Engineer: The target is an immunity protein from Gammaproteobacteria: MIDFQTMFEKESVSDIVSFFAGSAKGIGYPQLDNFFVRYRFDVIGDGELLEVFDDLLKSGVVEWGEKMLVKKGPNWKEPQFVIEKKYGS

The starting binder is a nanobody: QVQLVESGGGVVQPGRSLRLSCAASGSFSSILMSGWYRQAPGKQRELVASIYSDGPGTNYADSVKGRFTISRDNSKNTMYLQMNSLKPEDTAVYYCYAFILGPRGSPGSPSNIYWGQGTQVTVSS

Here is the predicted structure of the unmutated complex.
């Protein structure tokens, strides 16, 4: 079971978003937003999530699926903390 | 190109109301989400409210819950923030934003986020 509390505390916003985008079906943006509200509200409150997400779209790391689905983009790479199995698999 | 135009700011006494508007114009396919941030002098920008085009769709900062209401008129591509029971701590520049669906792009595509230039709200006796 993944320790989201520690992951959200220790990892970059960019890597966390990339992690969720890489799941089998991706993640809906409202659900992604709710994870940050729950675990790292400072990122929501100061607008960092919006800016990081836009950068990830522009760089091709993530892309929109249908509706508001966030999925792997053409330049997506597995986050280092996943490769290292820092919080489980 | 997308432009956001805020209006409705001003100077009011505590306990009064204001309604902010944010009108989107230009060439875009749809607004996926939008909202308001505010920044007071010497403080970091903070979320006020946001609204999504799909799903259950509003978030509010705890400091404004029950007092502020965000809404959207899709026929006018305009978003509103009704601000009731205003307090001195609500004094700030209020910025609307819109996250739009851009063309399907590649690396190097233009930004999908647009910000207004801000409107001042001052709550003072």
């Amino acid at each position: 079971m993944i320790d989201f509390q520690t992951m959200f505390e220790k990892e970059s916003v960019s890597d966390i978003v990339s992690f969720f985008a890489g799941s089998a079906k991706g993640i809906g943006y409202p659900q992604l937003d709710n994870f940050f509200v729950r675990y790292r509200f400072d990122v929501i409150g100061d607008g960092e999530l919006l800016e990081v997400f836009d950068d990830l779209l522009k760089s091709g790391v993530v892309e929109w699926g249908e509706k508001m689905l966030v999925k792997k983009g053409p330049n997506w790479k597995e986050p280092q903390f996943v490769i290292e199995k820092k919080y489980g698999s | 190109q997308v432009q956001l135009v805020e209006s409705g700011g001003g100077v009011v006494q505590p306990g009064r109301s204001l309604r902010l508007s944010c009108a989107a114009s230009g060439s875009f396919s749809s607004i996926l989400m939008s909202g308001w941030y505010r920044q007071a002098p010497g403080k970091q920008r903070e979320l006020v409210a946001s609204i999504y085009s799909d799903g259950p769709g509003t978030n509010y900062a705890d400091s404004v819950k029950g007092r502020f209401t965000i809404s959207r008129d899709n026929s006018k591509n305009t978003m509103y923030l009704q601000m009731n029971s205003l307090k001195p701590e609500d004094t700030a520049v209020y910025y609307c934003y819109a996250f739009i669906l851009g063309p399907r792009g590649s690396p190097g595509s233009p930004s999908n986020i647009y910000w207004g230039q801000g409107t001042q709200v001052t709550v003072s006796s």

Where do they meet?

Analyst: On a mostly helical surface, where the target's hydrophobic Leu50, Phe53, Leu57 and Trp64 lie alongside acidic Glu51 and Asp54. The binder's CDR3 covers this patch, CDR2 reaches target Tyr29, Pro30, Asp33 and Met68, and CDR1 and the framework add contacts. Every structure and outcome here is computed by structure prediction, with nothing measured in a lab. Numbering runs sequentially along each chain, without an antibody scheme, and each candidate is compared with the reference, the best design so far.

Engineer: Ser111 in CDR3 hydrogen-bonds to target Asp54. Is predicted binding lower or higher after Ser111→Glu?

Analyst: Lower. The glutamate forms a salt bridge with target Lys58 but sits close to target Asp54, and repulsion between the two acids probably outweighs the gain.

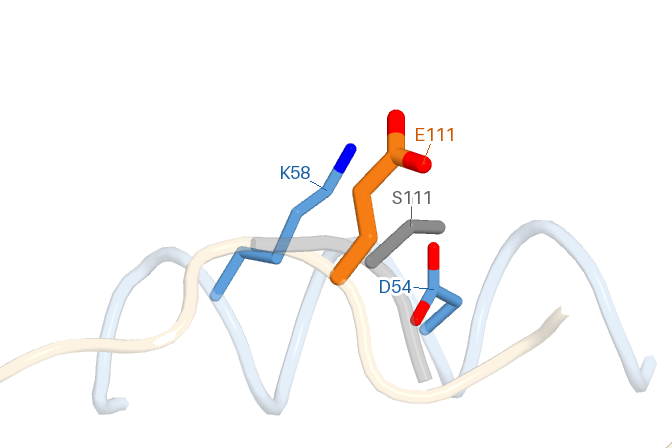
Ser111→Glu beside target Asp54 and Lys58, with the old side chain gray, the new one orange and target residues blue. In every panel, a dashed line is a polar contact in that particular model; the description keeps to bonds found in a majority of the models.

Engineer: Ile113 in CDR3 rests against target Leu50 and Asp54. Does the Ile113→Leu candidate still hold onto the target as well?

Analyst: Yes, and even better, by prediction. Leucine keeps both contacts, reaches target Glu51 and adds a backbone hydrogen bond to target Asp54. Moving the side chain's branch away from the backbone may let the loop settle closer. This becomes the reference.

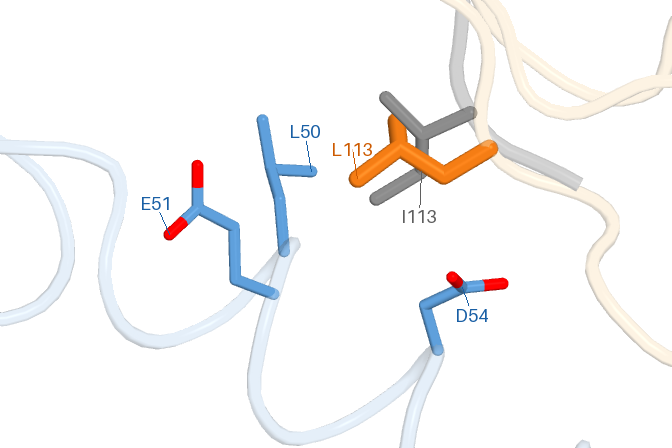
Ile113→Leu with target Leu50, Glu51 and Asp54.

Engineer: Tyr97 in CDR3 also touches target Leu50. Is the Tyr97→Glu candidate a weaker or stronger partner?

Analyst: Much weaker, the prediction suggests, with no reliable placement on the target. A charge is plausibly a poor substitute for an aromatic ring against leucine.

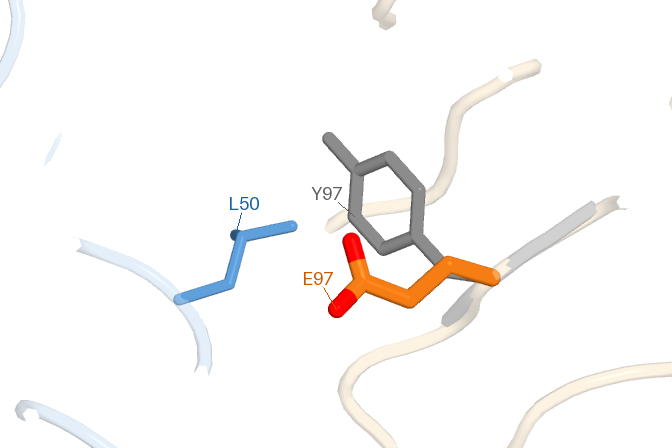
Tyr97→Glu laid onto the earlier pose, beside target Leu50.

Engineer: Tyr97→Leu/Phe99→Gly/Pro110→Asp changes that tyrosine and two more CDR3 residues. Phe99 nestles among target Leu50, Phe53, Asp54, Leu57 and Trp64, while Pro110 grazes target Lys58. Is modelled binding lower or higher?

Analyst: Far lower, and the pose is uncertain. Glycine removes a ring that spans the hydrophobic patch, a likely cause, though the three swaps can't be separated.

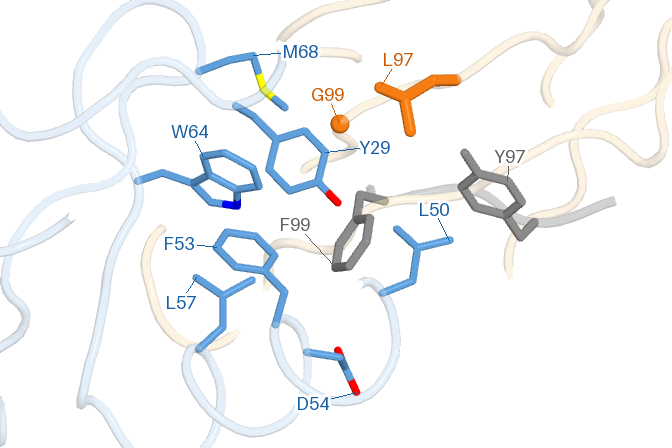
Phe99→Gly and Tyr97→Leu with target Leu50, Phe53, Leu57 and Trp64.

Engineer: Leu32 in CDR1 leans on target Trp64, and the binder's own Asp54, in CDR2, on target Lys67 and Met68. Ser111 bonds to target Asp54. Does Leu32→Gly/Asp54→Gly/Ser111→Thr hold on as well?

Analyst: No, it is predicted to hold on less well. Threonine preserves the hydrogen bond, but Gly32 only brushes target Met68 and Gly54 has no lasting contact. The lost packing is the likelier explanation.

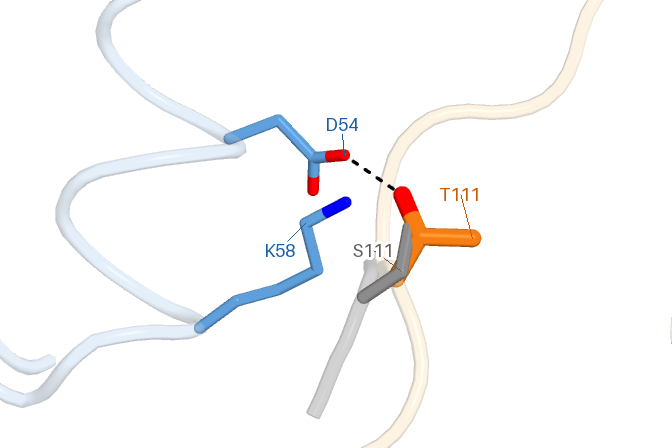
Ser111→Thr with target Asp54 and Lys58.

Engineer: In CDR3, Phe99 covers the hydrophobic patch, while Asn112 and Leu113 make backbone hydrogen bonds to target Asp54 and touch target Leu57 and Leu50, respectively. Is Phe99→Tyr/Asn112→Ser/Leu113→Tyr a weaker or stronger partner?

Analyst: Far weaker in the prediction, which finds no convincing pose. The two tyrosines may bring more bulk and polarity than the patch accepts, but no single swap can be blamed.

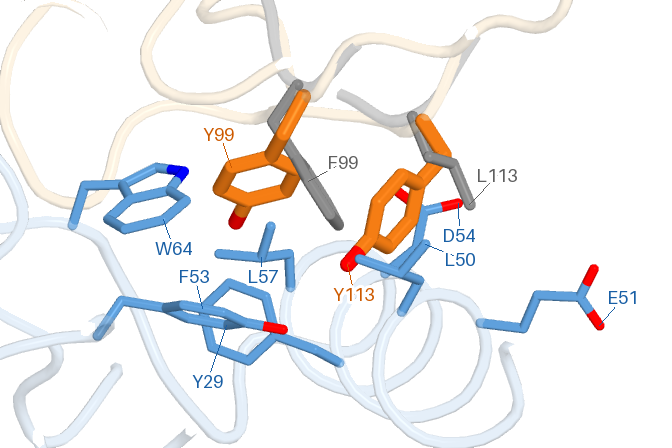
Phe99→Tyr and Leu113→Tyr laid onto the earlier pose, with target Leu50, Glu51, Asp54 and Trp64.

Engineer: Leu32→Trp/Asp54→Trp/Ser111→His enlarges the binder residues that meet target Trp64, the Lys67 and Met68 pair, and Asp54, respectively. Is computed binding lower or higher?

Analyst: Much lower. The tryptophans keep the old partners, and Trp32 adds target Met68. However, His111 lies against target Trp64 without serine's hydrogen bond, and framework Leu47 loses its packing against target Gly45. The added bulk may shift the whole binder.

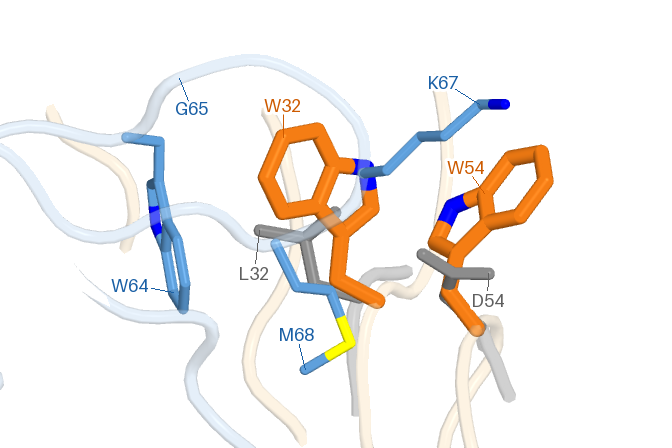
Leu32→Trp and Asp54→Trp with target Trp64, Gly65, Lys67 and Met68.

Engineer: Leu113 lies against target Leu50, Glu51 and Asp54. Does Leu113→Arg hold on as well as before?

Analyst: No, its predicted hold is far poorer, with no dependable pose. Despite the two nearby acids, this position seems to need compact hydrophobic packing more than a positive charge.

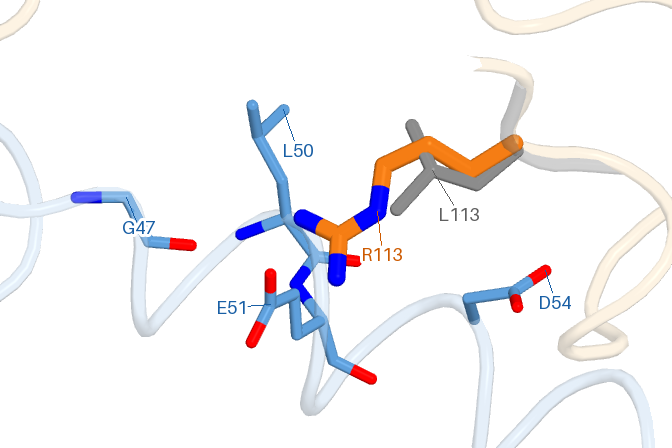
Leu113→Arg laid onto the earlier pose, with target Leu50, Glu51 and Asp54.

Engineer: Tyr52 in CDR2 contacts target Tyr29, Pro30 and Met68 and hydrogen-bonds to target Asp33. Is Tyr52→Pro a weaker or stronger partner?

Analyst: Weaker, as modelled. Proline retains target Pro30 and Met68 but misses Tyr29 and has no hydroxyl for Asp33, which probably explains the drop. Framework Leu47 also shifts its packing from target Gly45 to Ile44.

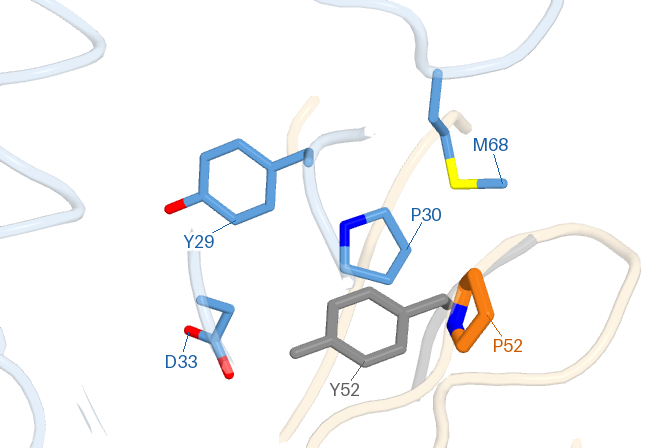
Tyr52→Pro with target Tyr29, Pro30, Asp33 and Met68.

Engineer: Met33 in CDR1 touches target Tyr29 and Met68, Phe99 spans the hydrophobic patch, and Ser109 in CDR3 has no stable contact. Is predicted binding lower or higher after Met33→Phe/Phe99→Met/Ser109→Gly?

Analyst: Higher, so all three swaps join Leu113 in the reference. Phe33 reaches target Tyr29, Leu50 and Trp64, Met99 touches only Trp64, and Gly109 stays clear. Perhaps the new ring takes over part of the patch while flexible methionine makes room, though this candidate alone can't assign credit.

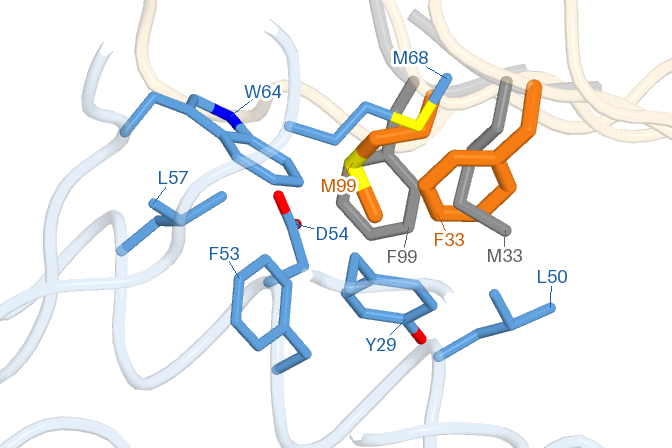
Met33→Phe and Phe99→Met with target Tyr29, Leu50, Phe53 and Trp64.

Engineer: Asn112 has its backbone hydrogen bond to target Asp54 and touches target Leu57. Does Asn112→Ser alone hold on as well?

Analyst: Yes, about as well in the prediction, and the reference stays unchanged. Serine keeps the backbone bond and gives up target Leu57, suggesting that this contact matters little.

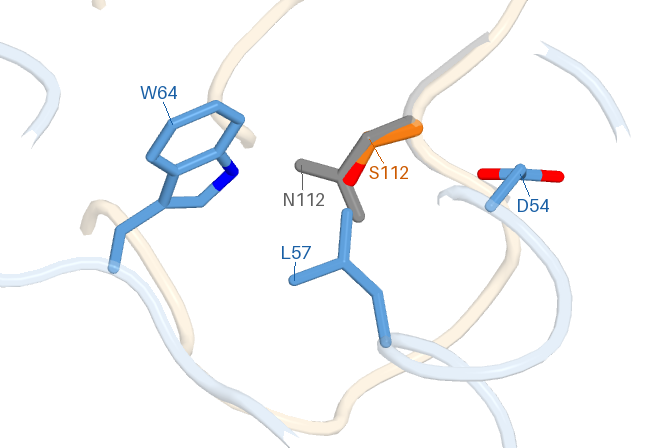
Asn112→Ser with target Asp54, Leu57 and Trp64.

Engineer: Ser29→Phe/Met99→Ile/Asn112→Ser combines that swap with changes at Ser29 in CDR1, which has no regular partner, and Met99, on target Trp64. Is it a weaker or stronger partner?

Analyst: Weaker, the prediction indicates. Phe29 makes no steady contact and Ile99 still meets target Trp64, but Ser112 only skims target Asp54, and binder Phe33 loses target Leu50. Branched isoleucine may disturb its neighbours, although its effect isn't isolated.

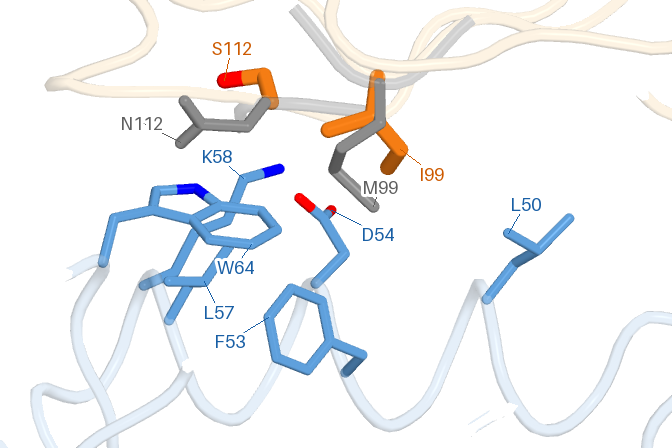
Met99→Ile and Asn112→Ser with target Leu50, Asp54, Leu57 and Trp64.

Engineer: Met99 touches just target Trp64. Is modelled binding lower or higher after Met99→Phe restores the original residue?

Analyst: Lower. Phenylalanine reaches target Phe53, Asp54, Leu57 and Trp64, and binder Asn112 gains a hydrogen bond to target Asp54, so the contacts don't explain it. Methionine is favored in this background, possibly because rings at binder positions 33 and 99 compete for space.

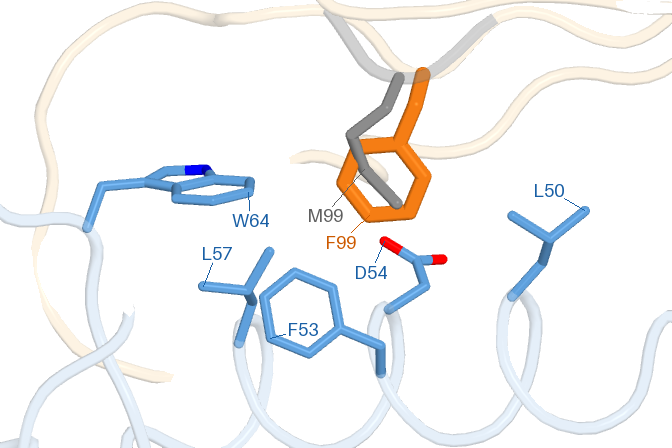
Met99→Phe with target Phe53, Asp54, Leu57 and Trp64.

Engineer: With Met99→Leu at that same contact with target Trp64, does the candidate hold on as well?

Analyst: No, it is expected to hold on far less well. Leucine touches target Phe53 and Trp64, which hardly accounts for so large a drop. Methionine's flexible, unbranched chain may fit where branched or aromatic ones fit awkwardly.

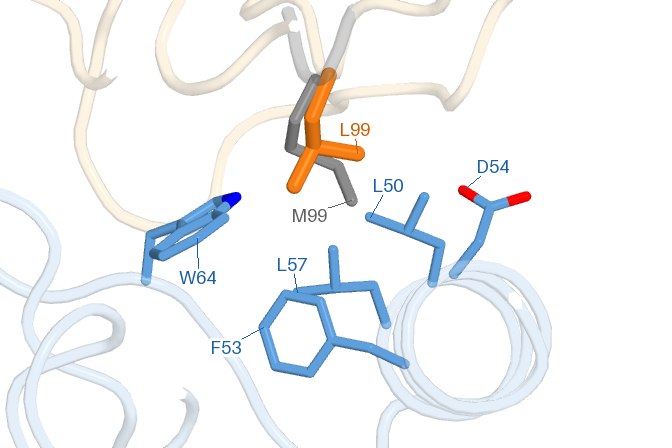
Met99→Leu with target Leu50, Phe53 and Trp64.

Engineer: Pro56 in CDR2 has no lasting contact, while Asn112 and Leu113 both bond through the backbone to target Asp54. Is Pro56→Ala/Asn112→Phe/Leu113→Tyr a weaker or stronger partner?

Analyst: Much weaker, as computed, and without a trustworthy pose. Adjacent aromatic rings might crowd the target helix, though the proline swap could also alter CDR2.

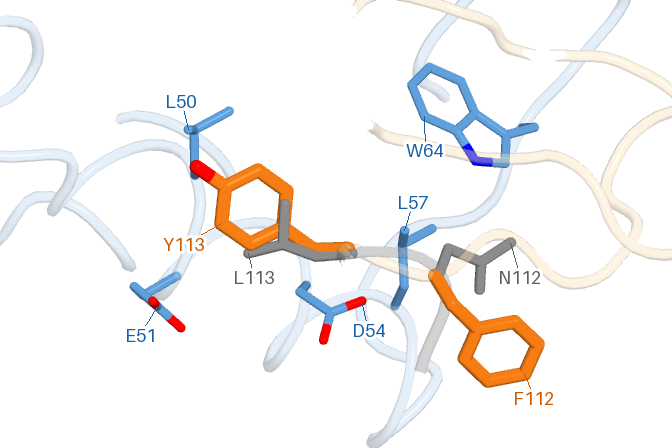
Asn112→Phe and Leu113→Tyr laid onto the earlier pose, with target Leu50, Glu51, Asp54 and Leu57.

Engineer: Met99→Thr/Asn112→Ser/Leu113→Ile changes the same pair at target Asp54, plus the methionine on target Trp64. Is predicted binding lower or higher?

Analyst: Far lower, with the binder's placement unresolved. Isoleucine at 113 already trails leucine in the starting background, and threonine puts a short, branched, polar residue at 99. Either or both could be responsible.

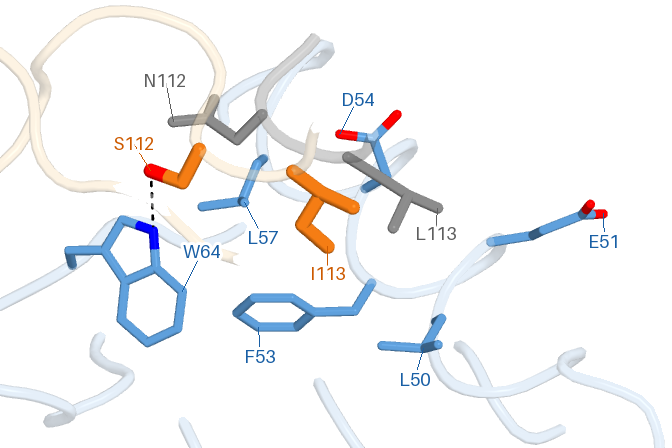
Leu113→Ile and Asn112→Ser with target Leu50, Glu51, Asp54 and Leu57.

Engineer: Leu101 in CDR3 rests on target Trp64, Ser111 bonds to target Asp54, and binder Ser29 has no steady partner. Does Ser29→Phe/Leu101→Arg/Ser111→Gly hold on as well?

Analyst: Yes, about as well by prediction, so the reference stands. Arg101 hydrogen-bonds to the backbone of target Gly65 and Lys67, Gly111 only grazes target Asp54, and Phe29 stays clear. The new bonds may offset the lost contacts.

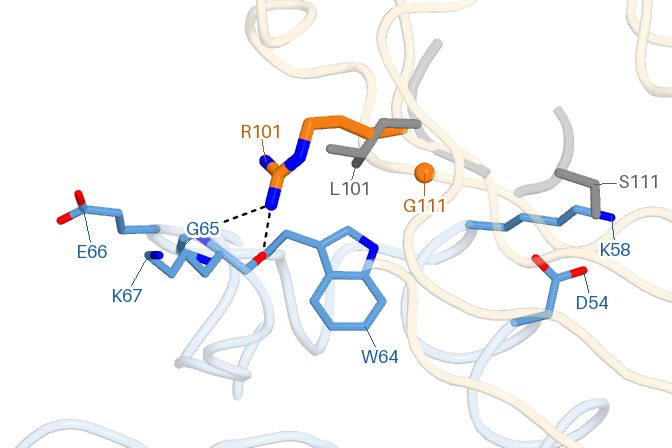
Leu101→Arg and Ser111→Gly with target Asp54, Trp64, Gly65 and Lys67.

Engineer: Leu101→Ile reshapes that side chain on target Trp64. Is this candidate a weaker or stronger partner?

Analyst: Apparently neither, as modelled, and the swap isn't kept. Isoleucine meets the same tryptophan, so branching seems to matter little here.

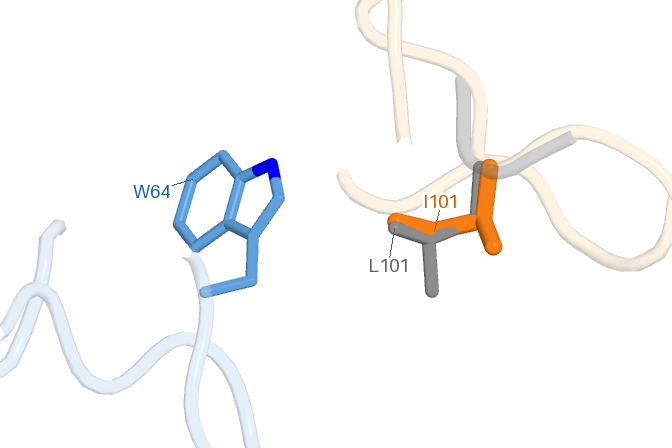
Leu101→Ile with target Trp64.

Engineer: Pro56→Gly/Leu101→Phe/Ser111→Asp alters the noncontacting CDR2 proline, the leucine on target Trp64 and the serine bonded to target Asp54. Is computed binding lower or higher?

Analyst: Much lower. Gly56 has no stable contact and Phe101 keeps target Trp64, but Asp111 scarcely reaches target Asp54. Charge repulsion is a reasonable suspect, as with glutamate at 111, though the other swaps may contribute.

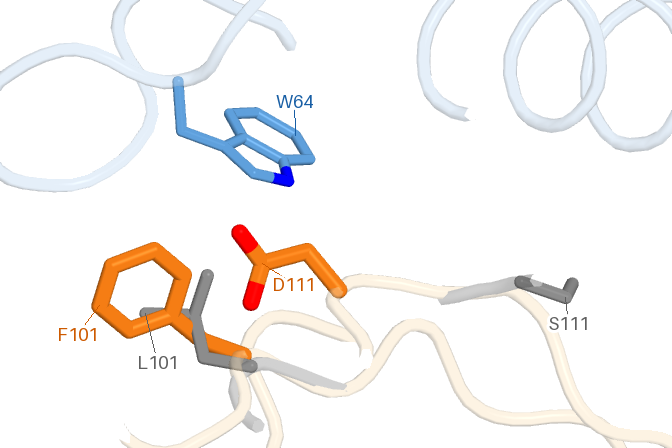
Ser111→Asp and Leu101→Phe with target Trp64, the old binder laid onto the new pose.

Engineer: Which design comes out best overall?

Analyst: The one carrying Met33→Phe/Phe99→Met/Ser109→Gly/Ile113→Leu. It is predicted to bind far better than the start, with moderate confidence in its interface. Its sequence is: QVQLVESGGGVVQPGRSLRLSCAASGSFSSILFSGWYRQAPGKQRELVASIYSDGPGTNYADSVKGRFTISRDNSKNTMYLQMNSLKPEDTAVYYCYAMILGPRGSPGGPSNLYWGQGTQVTVSS

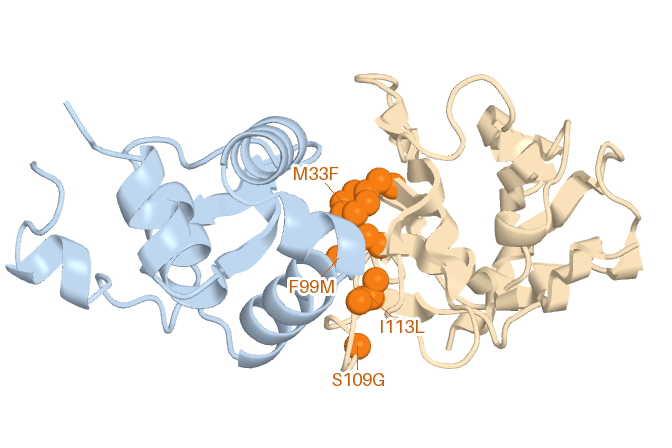
The whole final complex, with the target pale blue, the binder pale orange and side chains that differ from the start as orange spheres.

Engineer: What does this target want from a binder?

Analyst: The predictions favor closely fitted hydrophobic cover for target Leu50 and Trp64. On the binder, that means phenylalanine at 33 paired with flexible methionine at 99, tyrosine at 97 and leucine at 113. Leu32 and Leu101 also flank the tryptophan, and 101 accepts isoleucine.

Around that core, they favor uncharged hydrogen-bond partners: binder Ser111 and the backbone at 112 and 113 for target Asp54, and binder Tyr52 and Asn59 for target Asp33. Framework Tyr37, Arg45, Leu47 and Trp115 engage the target between Ile44 and Glu51, though these, like Asn59, are never varied.

The predictions disfavor acids at binder positions 97 and 111, arginine at 113, proline at 52, and leucine or phenylalanine at 99 once Phe33 is present. Candidates with tyrosine at 113, or with paired glycines or tryptophans at 32 and 54, also fare poorly, although other swaps accompany them. More contacts alone don't ensure better predicted binding, and how neighbouring side chains fit together appears to matter more.